Side-chain changes in an antibody Fv modelled against acyl-coenzyme A thioesterase 13

The target is acyl-coenzyme A thioesterase 13 isoform X2 from Schizophora, or possibly one domain of it: MFKVTGGGDGRCIGEFRVAKSHLNAAGTLHGGFIATIVDHVTSYALMSTDSHPGTSVDLRVSYMSPAKESDDVIVDATTLKVGKSLAFIDCVLRKKSDGTIIAKGGQTKYVNFKK

The starting Fv is: VH: EVQLVQSGRGLVRPGGSLRLSCAASGFTFSDYGMSWVRQGPGMGLEWVSTIGAIAGFTYYVDSVKGRFTISRDNSKDTLFLHMTSLRAEDTAVYYCAKSLYPDTLIQDFESWGQGTLVTVSS VL: DIVMTQSPSTLSASVGDRVTITCRASQSIWEFLAWYQQKPGKAPKLLMYKADNLHTGVPSRFSGSGSGTEFTLTISSLQTDDFATYYCQKTYYPPYTFGPGTKVEIK

Here is the predicted structure of the unmutated complex.
Amino acid sequence: MFKVTGGGDGRCIGEFRVAKSHLNAAGTLHGGFIATIVDHVTSYALMSTDSHPGTSVDLRVSYMSPAKESDDVIVDATTLKVGKSLAFIDCVLRKKSDGTIIAKGGQTKYVNFKK
Amino acid sequence: EVQLVQSGRGLVRPGGSLRLSCAASGFTFSDYGMSWVRQGPGMGLEWVSTIGAIAGFTYYVDSVKGRFTISRDNSKDTLFLHMTSLRAEDTAVYYCAKSLYPDTLIQDFESWGQGTLVTVSS
Amino acid sequence: DIVMTQSPSTLSASVGDRVTITCRASQSIWEFLAWYQQKPGKAPKLLMYKADNLHTGVPSRFSGSGSGTEFTLTISSLQTDDFATYYCQKTYYPPYTFGPGTKVEIK
């Protein structure tokens, strides 16, 4: 269960514990689930600015190390820029136990909406 | 066809604890965000808490943070609210609600349970 | 936090009247507003989502408009089934705050 532990001003920090339902067949944290986390947390970070939630232009994830059942994962997203048309948000997932980077990612969003 | 059936009423003293449940049917429970909304006697609606579908993102109104815990058991299609350190102002009818979309950050409450009365009295 | 307000708090009307209820947000919530109807002793019912989209099964006499900070719910010709309390709700980014409600009563 993901919990937001900090944020505001374009940032969102949270954590979750890897559960059996999050695993791929190899018993490690599923890459599709990581992408879902990146999408949500980067969107949440953007929403802590004055921006419209927008529409995804791209979603990027680079998978660097596996995580397994019962690992605690810290997710840290930061809005890099909110332009007139595009917003850019980065995200990093780390193991809480030792800081190992599980994944890096981010999202570009179209945000040019009225009011 | 969508049904949300809630646990019966609760009576508890200030400082006490209570766990509410909401049993879902008629939809794929694990696909949707779920929420609790309460209504004090003669009062309006107050959003209490939301739990997301896929990643289980949780959010709470400030007045209940640290006292209430939302959870779900997708194997039993059941939503829970564990309430601790209850106060007189927590007295309300508590409704569970199903989100219109699976999106966690936009919450329109499409379907509602029948409500559970919680009375906190000294 | 964004404060939601509604006006009027109570409205008396007759069957056939055109009824308009206003909801205001203290900051822009773009189009992310829902409307609910609640009758005494019953759970709320979703009427409108994204400000102007009618939820399935809601009669076409209900309509919504607005964006940003000011929104309206209109009932074009009030029916006996429409006497209830109406709530707006910010649906964008927690907290998912409700307005205080507007009670529509029989004149």
């Amino acid at each position: 269960m993901f919990k937001v532990t900090g944020g505001g001003d374009g940032r969102c920090i949270g954590e979750f514990r890897v559960a059996k339902s999050h695993l791929n067949a190899a018993g490690t944290l599923h890459g599709g689930f990581i992408a879902t986390i990146v999408d949500h947390v980067t969107s949440y970070a953007l929403m802590s600015t004055d921006s419209h939630p927008g529409t995804s232009v791209d979603l990027r994830v680079s998978y660097m190390s596996p995580a397994k059942e019962s690992d605690d994962v810290i997710v840290d997203a930061t809005t890099l820029k909110v332009g007139k048309s595009l917003a850019f948000i980065d995200c990093v997932l780390r193991k809480k136990s030792d800081g190992t980077i599980i994944a890096k990612g981010g999202q570009t969003k179209y945000v040019n909406f009225k009011k | 066809e969508v049904q949300l059936v809630q646990s019966g009423r609760g009576l508890v003293r200030p400082g006490g604890s209570l766990r509410l449940s909401c049993a879902a049917s008629g939809f794929t429970f694990s696909d949707y965000g779920m929420s609790w909304v309460r209504q004090g006697p003669g009062m309006g609606l107050e959003w209490v808490s939301t739990i997301g579908a896929i990643a289980g993102f949780t959010y709470y109104v400030d007045s209940v943070k640290g006292r209430f815990t939302i959870s779900r058991d997708n194997s039993k299609d059941t939503l829970f609210l564990h309430m601790t350190s209850l106060r007189a102002e927590d007295t309300a009818v508590y409704y569970c609600a199903k989100s219109l979309y699976p999106d966690t950050l936009i919450q329109d409450f499409e379907s509602w349970g029948q409500g559970t009365l919680v009375t906190v009295s000294s | 936090d964004i404060v939601m307000t509604q006006s009027p708090s109570t409205l008396s009307a007759s069957v056939g009247d055109r009824v308009t209820i206003t909801c205001r947000a203290s900051q822009s919530i773009w189009e992310f507003l829902a409307w609910y109807q609640q009758k005494p002793g019953k759970a709320p019912k979703l009427l409108m989502y994204k400000a102007d989209n009618l939820h399935t099964g809601v009669p076409s006499r209900f309509s919504g408009s607005g964006s940003g900070t000011e929104f309206t719910l209109t009932i074009s010709s009030l029916q006996t089934d429409d006497f209830a309390t109406y709530y707006c709700q910010k649906t964008y980014y927690p907290p998912y705050t409700f307005g205080p409600g507007t009670k529509v009563e029989i004149k």

The site centres on helical target residues F33, T36, I37, H40, V41, Y44 and M47. It is flanked by M1 and F2, which meet CDR-H2, and by the loop from D50 to P53, which faces VL. Numbering is sequential along each chain, and residues without a VH or VL label belong to the target. All structures and binding effects here are inferred by computation, not observed. Each mutant is built on, and compared with, the current lead, initially the starting Fv.

The first mutant, VH G56I with VL F32L, is a better predicted binder and becomes the current lead. In CDR-H2, the glycine offers only a backbone hydrogen bond to F2. Isoleucine keeps it and adds a nonpolar side chain against M1, F2, F16, F33 and I37. In CDR-L1, leucine touches H52 and P53 as phenylalanine did, while VH I106 now reaches P53. The added hydrophobic packing is a plausible cause, though either change may contribute.

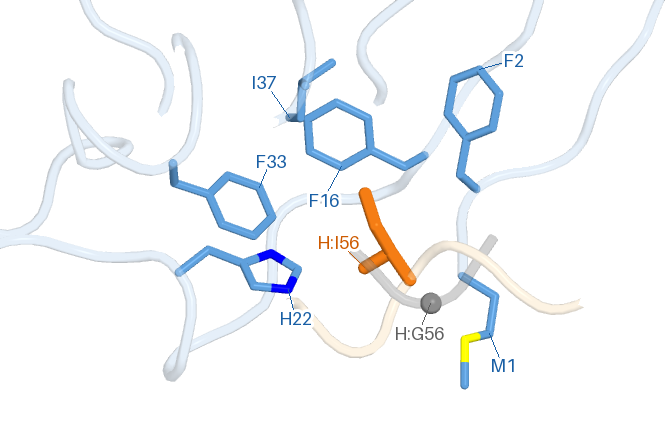
VH G56I beside target F2, F16, F33 and I37, with the old side chain gray, the new one orange and target residues blue. Here and below, any dashes link polar atoms that lie close in one sampled model; a bond that most other predictions lack is treated as absent in the text.

With VH I54V and VL E31Q, the modelled interaction gets much weaker. Valine still touches F33 and T36 from CDR-H2, but glutamine loses the glutamate's hydrogen bond to H52 and only grazes K114. An acid may suit this histidine better than a neutral amide does, although the shorter valine could also cost something.

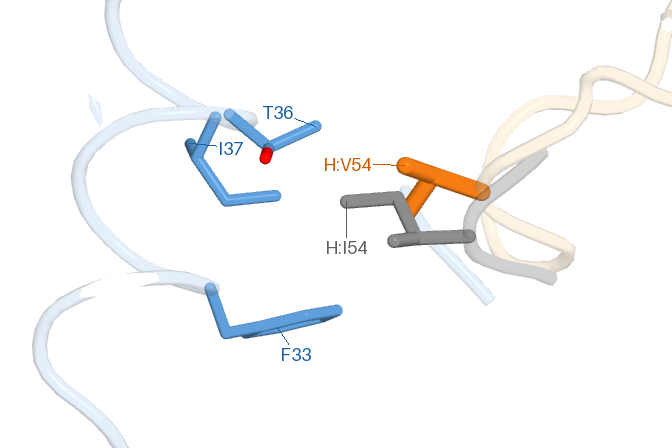
VH I54V with target F33, T36 and I37.

VH F57S plus VL Y93M ranks far lower. The VH phenylalanine lies against F2, I37, H40 and V41, whereas serine makes no lasting contact. Methionine in CDR-L3 retains M47 but loses Y44. The pose shifts, and VH I56 parts from F2 and F16, suggesting that one or both rings help seat the Fv.

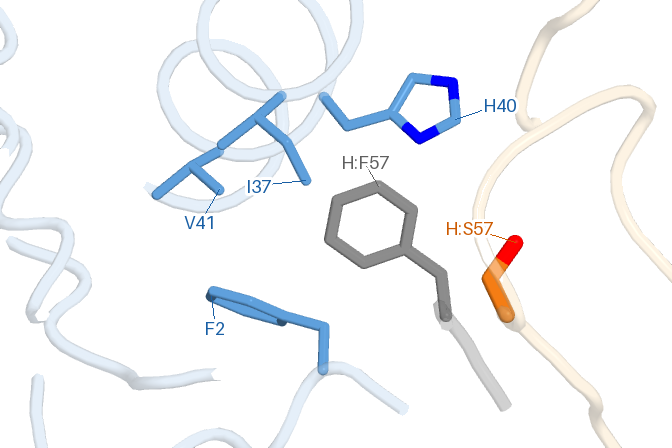
VH F57S with target F2, I37, H40 and V41.

Combining VH F57W and VH L105A gives a much poorer predicted binder. Tryptophan keeps F2, I37 and H40 but misses V41. Alanine in CDR-H3 gives up the leucine's packing on H40, S43, Y44 and M47, probably leaving that helix face poorly covered. A new hydrogen bond from VH Y59 to Y44 does not compensate.

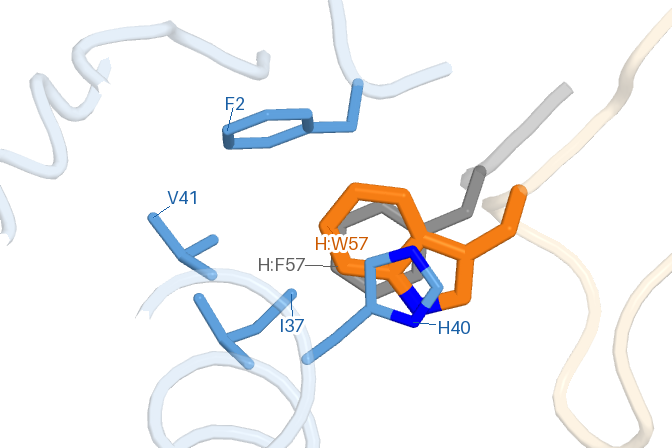
VH F57W with target F2, I37, H40 and V41.

The VH I56G and VH L105F mutant is far less likely to bind, by the model. Glycine loses both the isoleucine's packing and the backbone bond to F2, and VH T58 leaves M1. Phenylalanine keeps the leucine's helix contacts, so suspicion falls on the glycine.

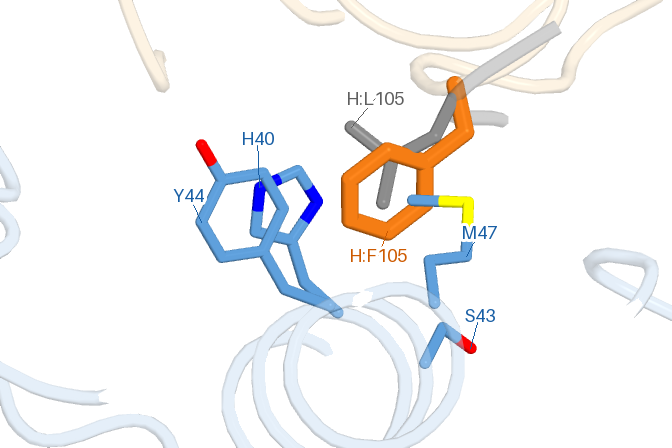
VH L105F with target H40, S43, Y44 and M47.

VH I54Y together with VL L32Q is predicted to bind worse. Tyrosine, perhaps too bulky here, loses F33 and T36, and polar glutamine holds P53 but not H52. VH F57 also leaves V41, and VL Y92 loses a hydrogen bond to the S51 backbone.

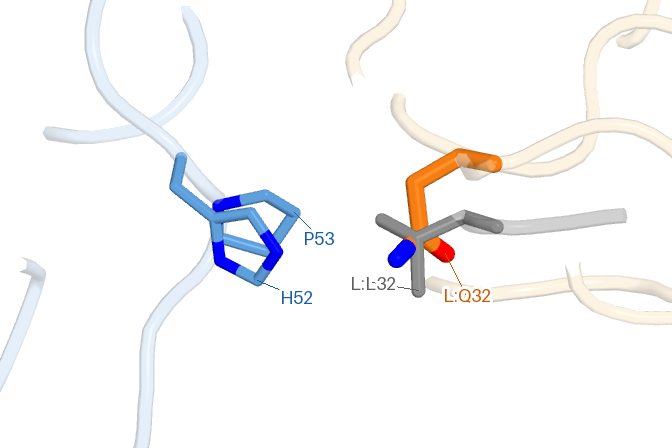
VL L32Q with target H52 and P53.

Pairing VH L105F with VL Y93F strengthens the modelled interaction, and both changes enter the current lead. The partners stay the same: H40, S43, Y44 and M47 for VH F105, and Y44 and M47 for VL F93. The contacts therefore do not explain the gain, though a broader ring and one less hydroxyl may suit this largely nonpolar surface. The result also supports blaming the glycine when VH L105F came with VH I56G.

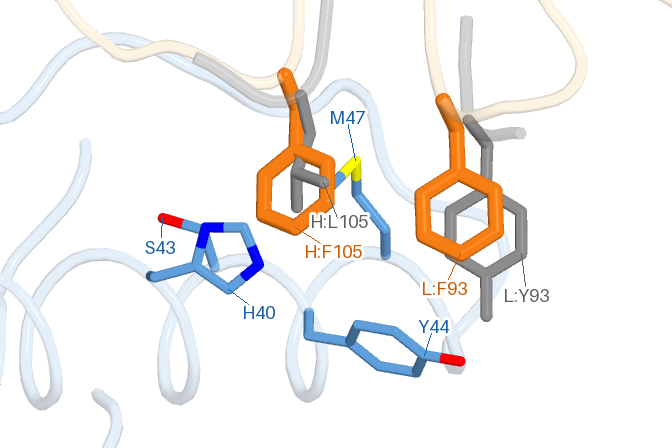
VH L105F and VL Y93F with target H40, S43, Y44 and M47.

VH S99A with VL L32F ranks lower. Neither serine nor alanine at this CDR-H3 position steadily touches the target. The restored VL phenylalanine meets H52 and P53, like leucine, but VH I106 loses P53. The ring may crowd this corner, or the alanine may act indirectly on its loop.

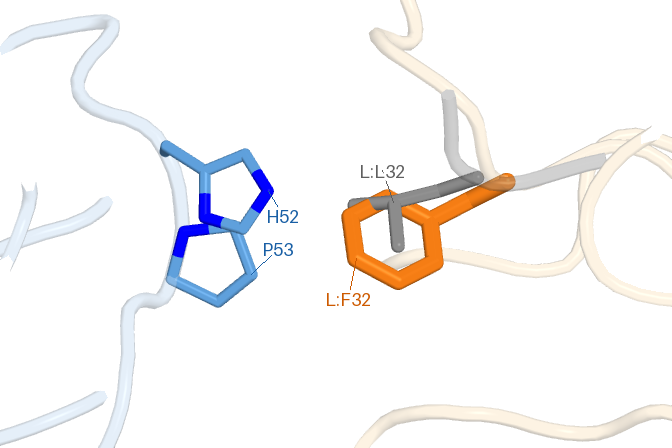
VL L32F with target H52 and P53.

The mutant carrying VL W30F and VL Y92F is a poorer predicted binder. Tryptophan spans D50, S51, H52 and K115, and the smaller ring no longer reaches D50. VL F92 keeps P53 but loses the tyrosine's contact with M47. Reduced coverage may outweigh a new hydrogen bond between VH T104 and H40.

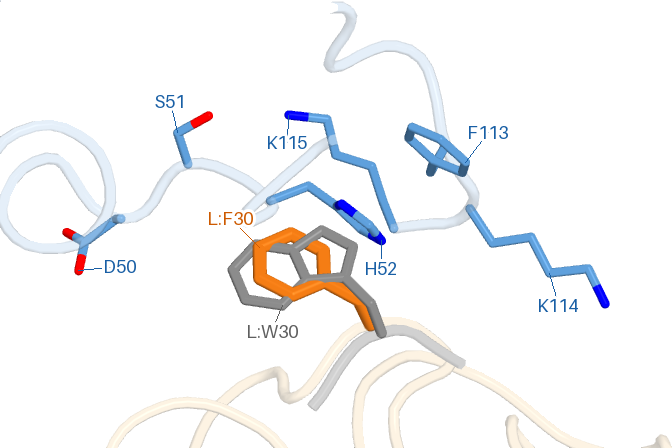
VL W30F with target D50, S51, H52 and K115.

For VH I54N with VL W30S, predicted binding is far worse. The model cannot place the Fv reliably, so no new contacts can be assigned. Small polar residues replace the side chains that covered F33 and T36 and the D50 to H52 stretch, plausibly loosening both ends of the interface.

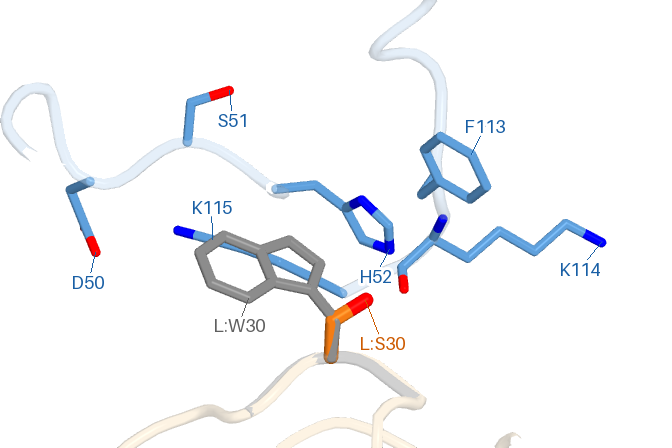
VL W30S, overlaid on the current lead's pose, with target D50, S51, H52 and K115.

VH I54V and VH I56E together make the Fv less likely to bind, by the model. Valine keeps T36 but loses F33. Glutamate retains the backbone bond to F2 and gains a hydrogen bond to H22, yet gives up packing on F2, F16 and I37. The polar bond seems insufficient repayment for a charge in this hydrophobic pocket.

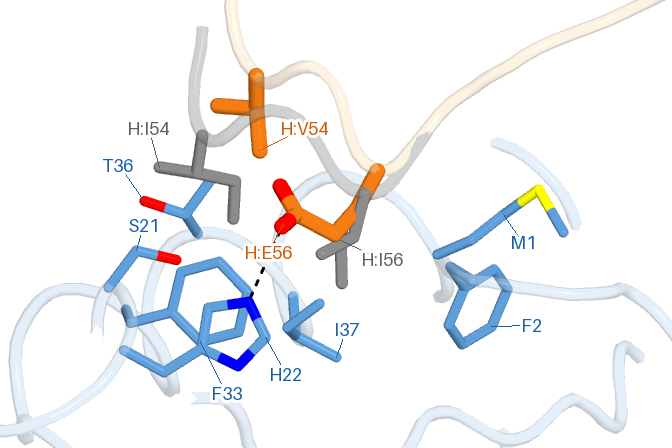
VH I56E and VH I54V with target F2, H22, F33, T36 and I37.

VH T58Y plus VL Y92S weakens the modelled interaction. The new CDR-H2 tyrosine rests on M1, which threonine only brushed, but serine abandons M47 and P53. VH F105 takes over from VH I106 at P53. Losing the VL ring probably costs more than the added contacts return.

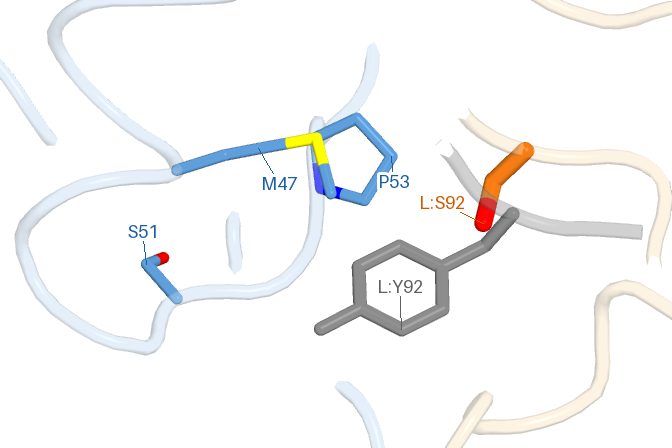
VL Y92S with target M47, S51 and P53.

The combination of VH I56F and VL E31H ranks much lower. Phenylalanine keeps the isoleucine's partners, but VH I54 loses F33 and T36 and VH F57 loses V41, as though the larger ring displaces its neighbours. Histidine lies against H52 without the glutamate's hydrogen bond, a second possible cause.

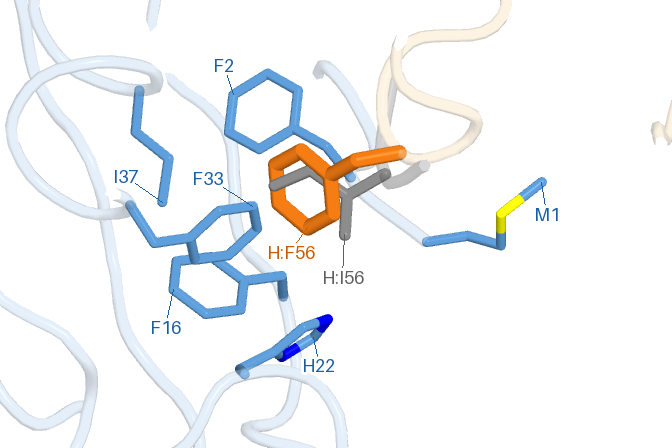
VH I56F with target F2, F16, H22, F33 and I37.

VH I106L with VL T91S is predicted to bind better and becomes the current lead. Leucine in CDR-H3 drops the isoleucine's contact with P53, and neither threonine nor serine in CDR-L3 steadily touches the target. VL E31 gains packing on H52, while VL L32 loses H52 and VH F105 loses M47. These contacts offer no clear explanation; the loops may simply settle differently.

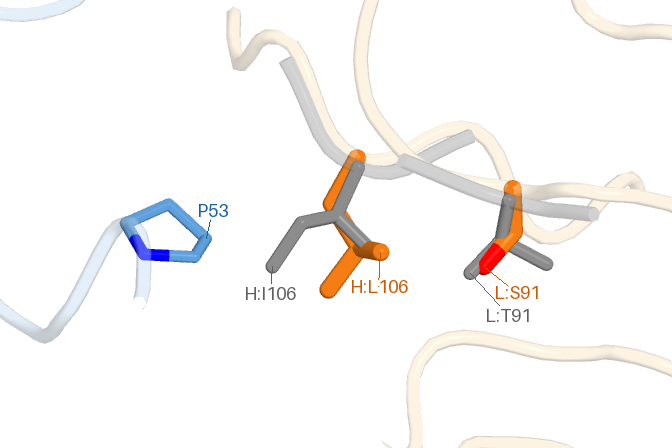
VH I106L and VL T91S with target P53.

Introducing VH T58W and VL W30L yields a far poorer predicted binder. No dependable pose emerges. Leucine may be too small to replace the tryptophan across S51, H52, K114 and K115, or the new VH tryptophan may not fit where threonine touched M1.

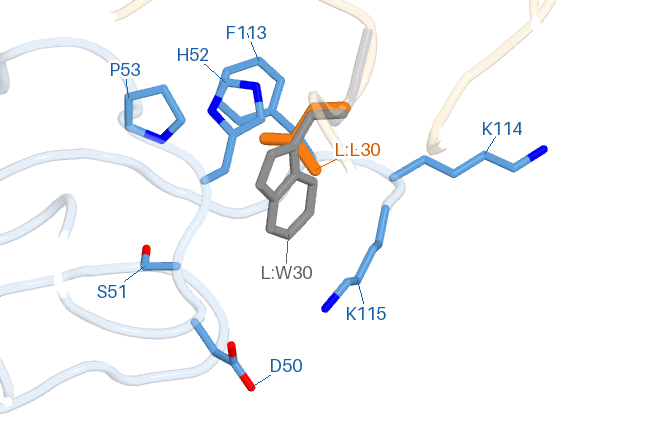
VL W30L, overlaid on the current lead's pose, with target S51, H52, K114 and K115.

With VH I56D and VH D103S, the Fv is much less likely to bind, by the model. The new aspartate touches only F33, losing F2, F16, H22, I37 and the backbone bond. Serine in CDR-H3 forfeits just a glancing contact with T36. VH I54 and VH F57 also lose contacts, so a short, charged side chain at the pocket is the likelier cause.

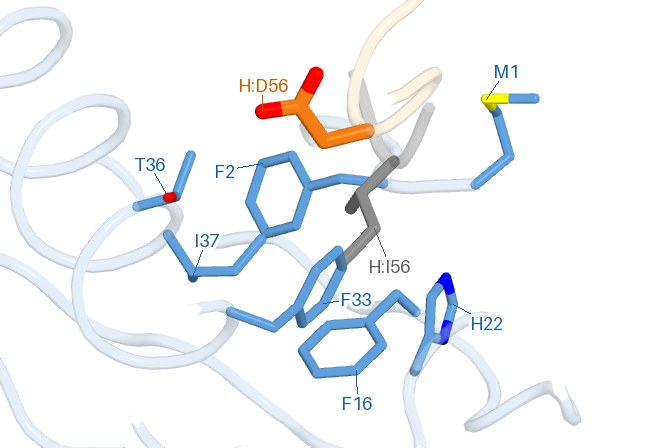
VH I56D with target F2, F16, H22, F33 and I37.

The best design overall carries VH G56I, L105F and I106L and VL F32L, T91S and Y93F. It ranks far higher than the starting Fv, and its modelled interface is confident.

Its sequence is: VH: EVQLVQSGRGLVRPGGSLRLSCAASGFTFSDYGMSWVRQGPGMGLEWVSTIGAIAIFTYYVDSVKGRFTISRDNSKDTLFLHMTSLRAEDTAVYYCAKSLYPDTFLQDFESWGQGTLVTVSS VL: DIVMTQSPSTLSASVGDRVTITCRASQSIWELLAWYQQKPGKAPKLLMYKADNLHTGVPSRFSGSGSGTEFTLTISSLQTDDFATYYCQKSYFPPYTFGPGTKVEIK

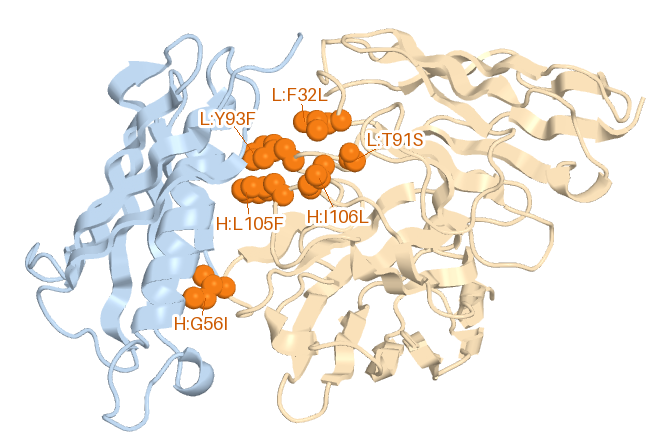
The final complex, with the target pale blue, the Fv pale orange and side chains that differ from the start as orange spheres.

For this target, the predictions favor well-fitted nonpolar side chains, with the caveat that every change was made as part of a pair. CDR-H2 does best with VH I56 against F2, F16 and I37, its backbone bonded to F2, between VH I54 on F33 and T36 and VH F57 on I37, H40 and V41. The helix face around Y44 suits aromatic rings at VH F105 and VL F93, supported by VH Y59, which hydrogen-bonds to H40. The loop around H52 favors the broad VL W30, the acidic VL E31, and VL L32 and VL Y92 against P53. The predictions argue against glycine, an acid or a bulky ring at VH 56, replacing VH I54 or VH F57, shrinking VH 105, VL 30 or VL 92, and removing the acid at VL 31.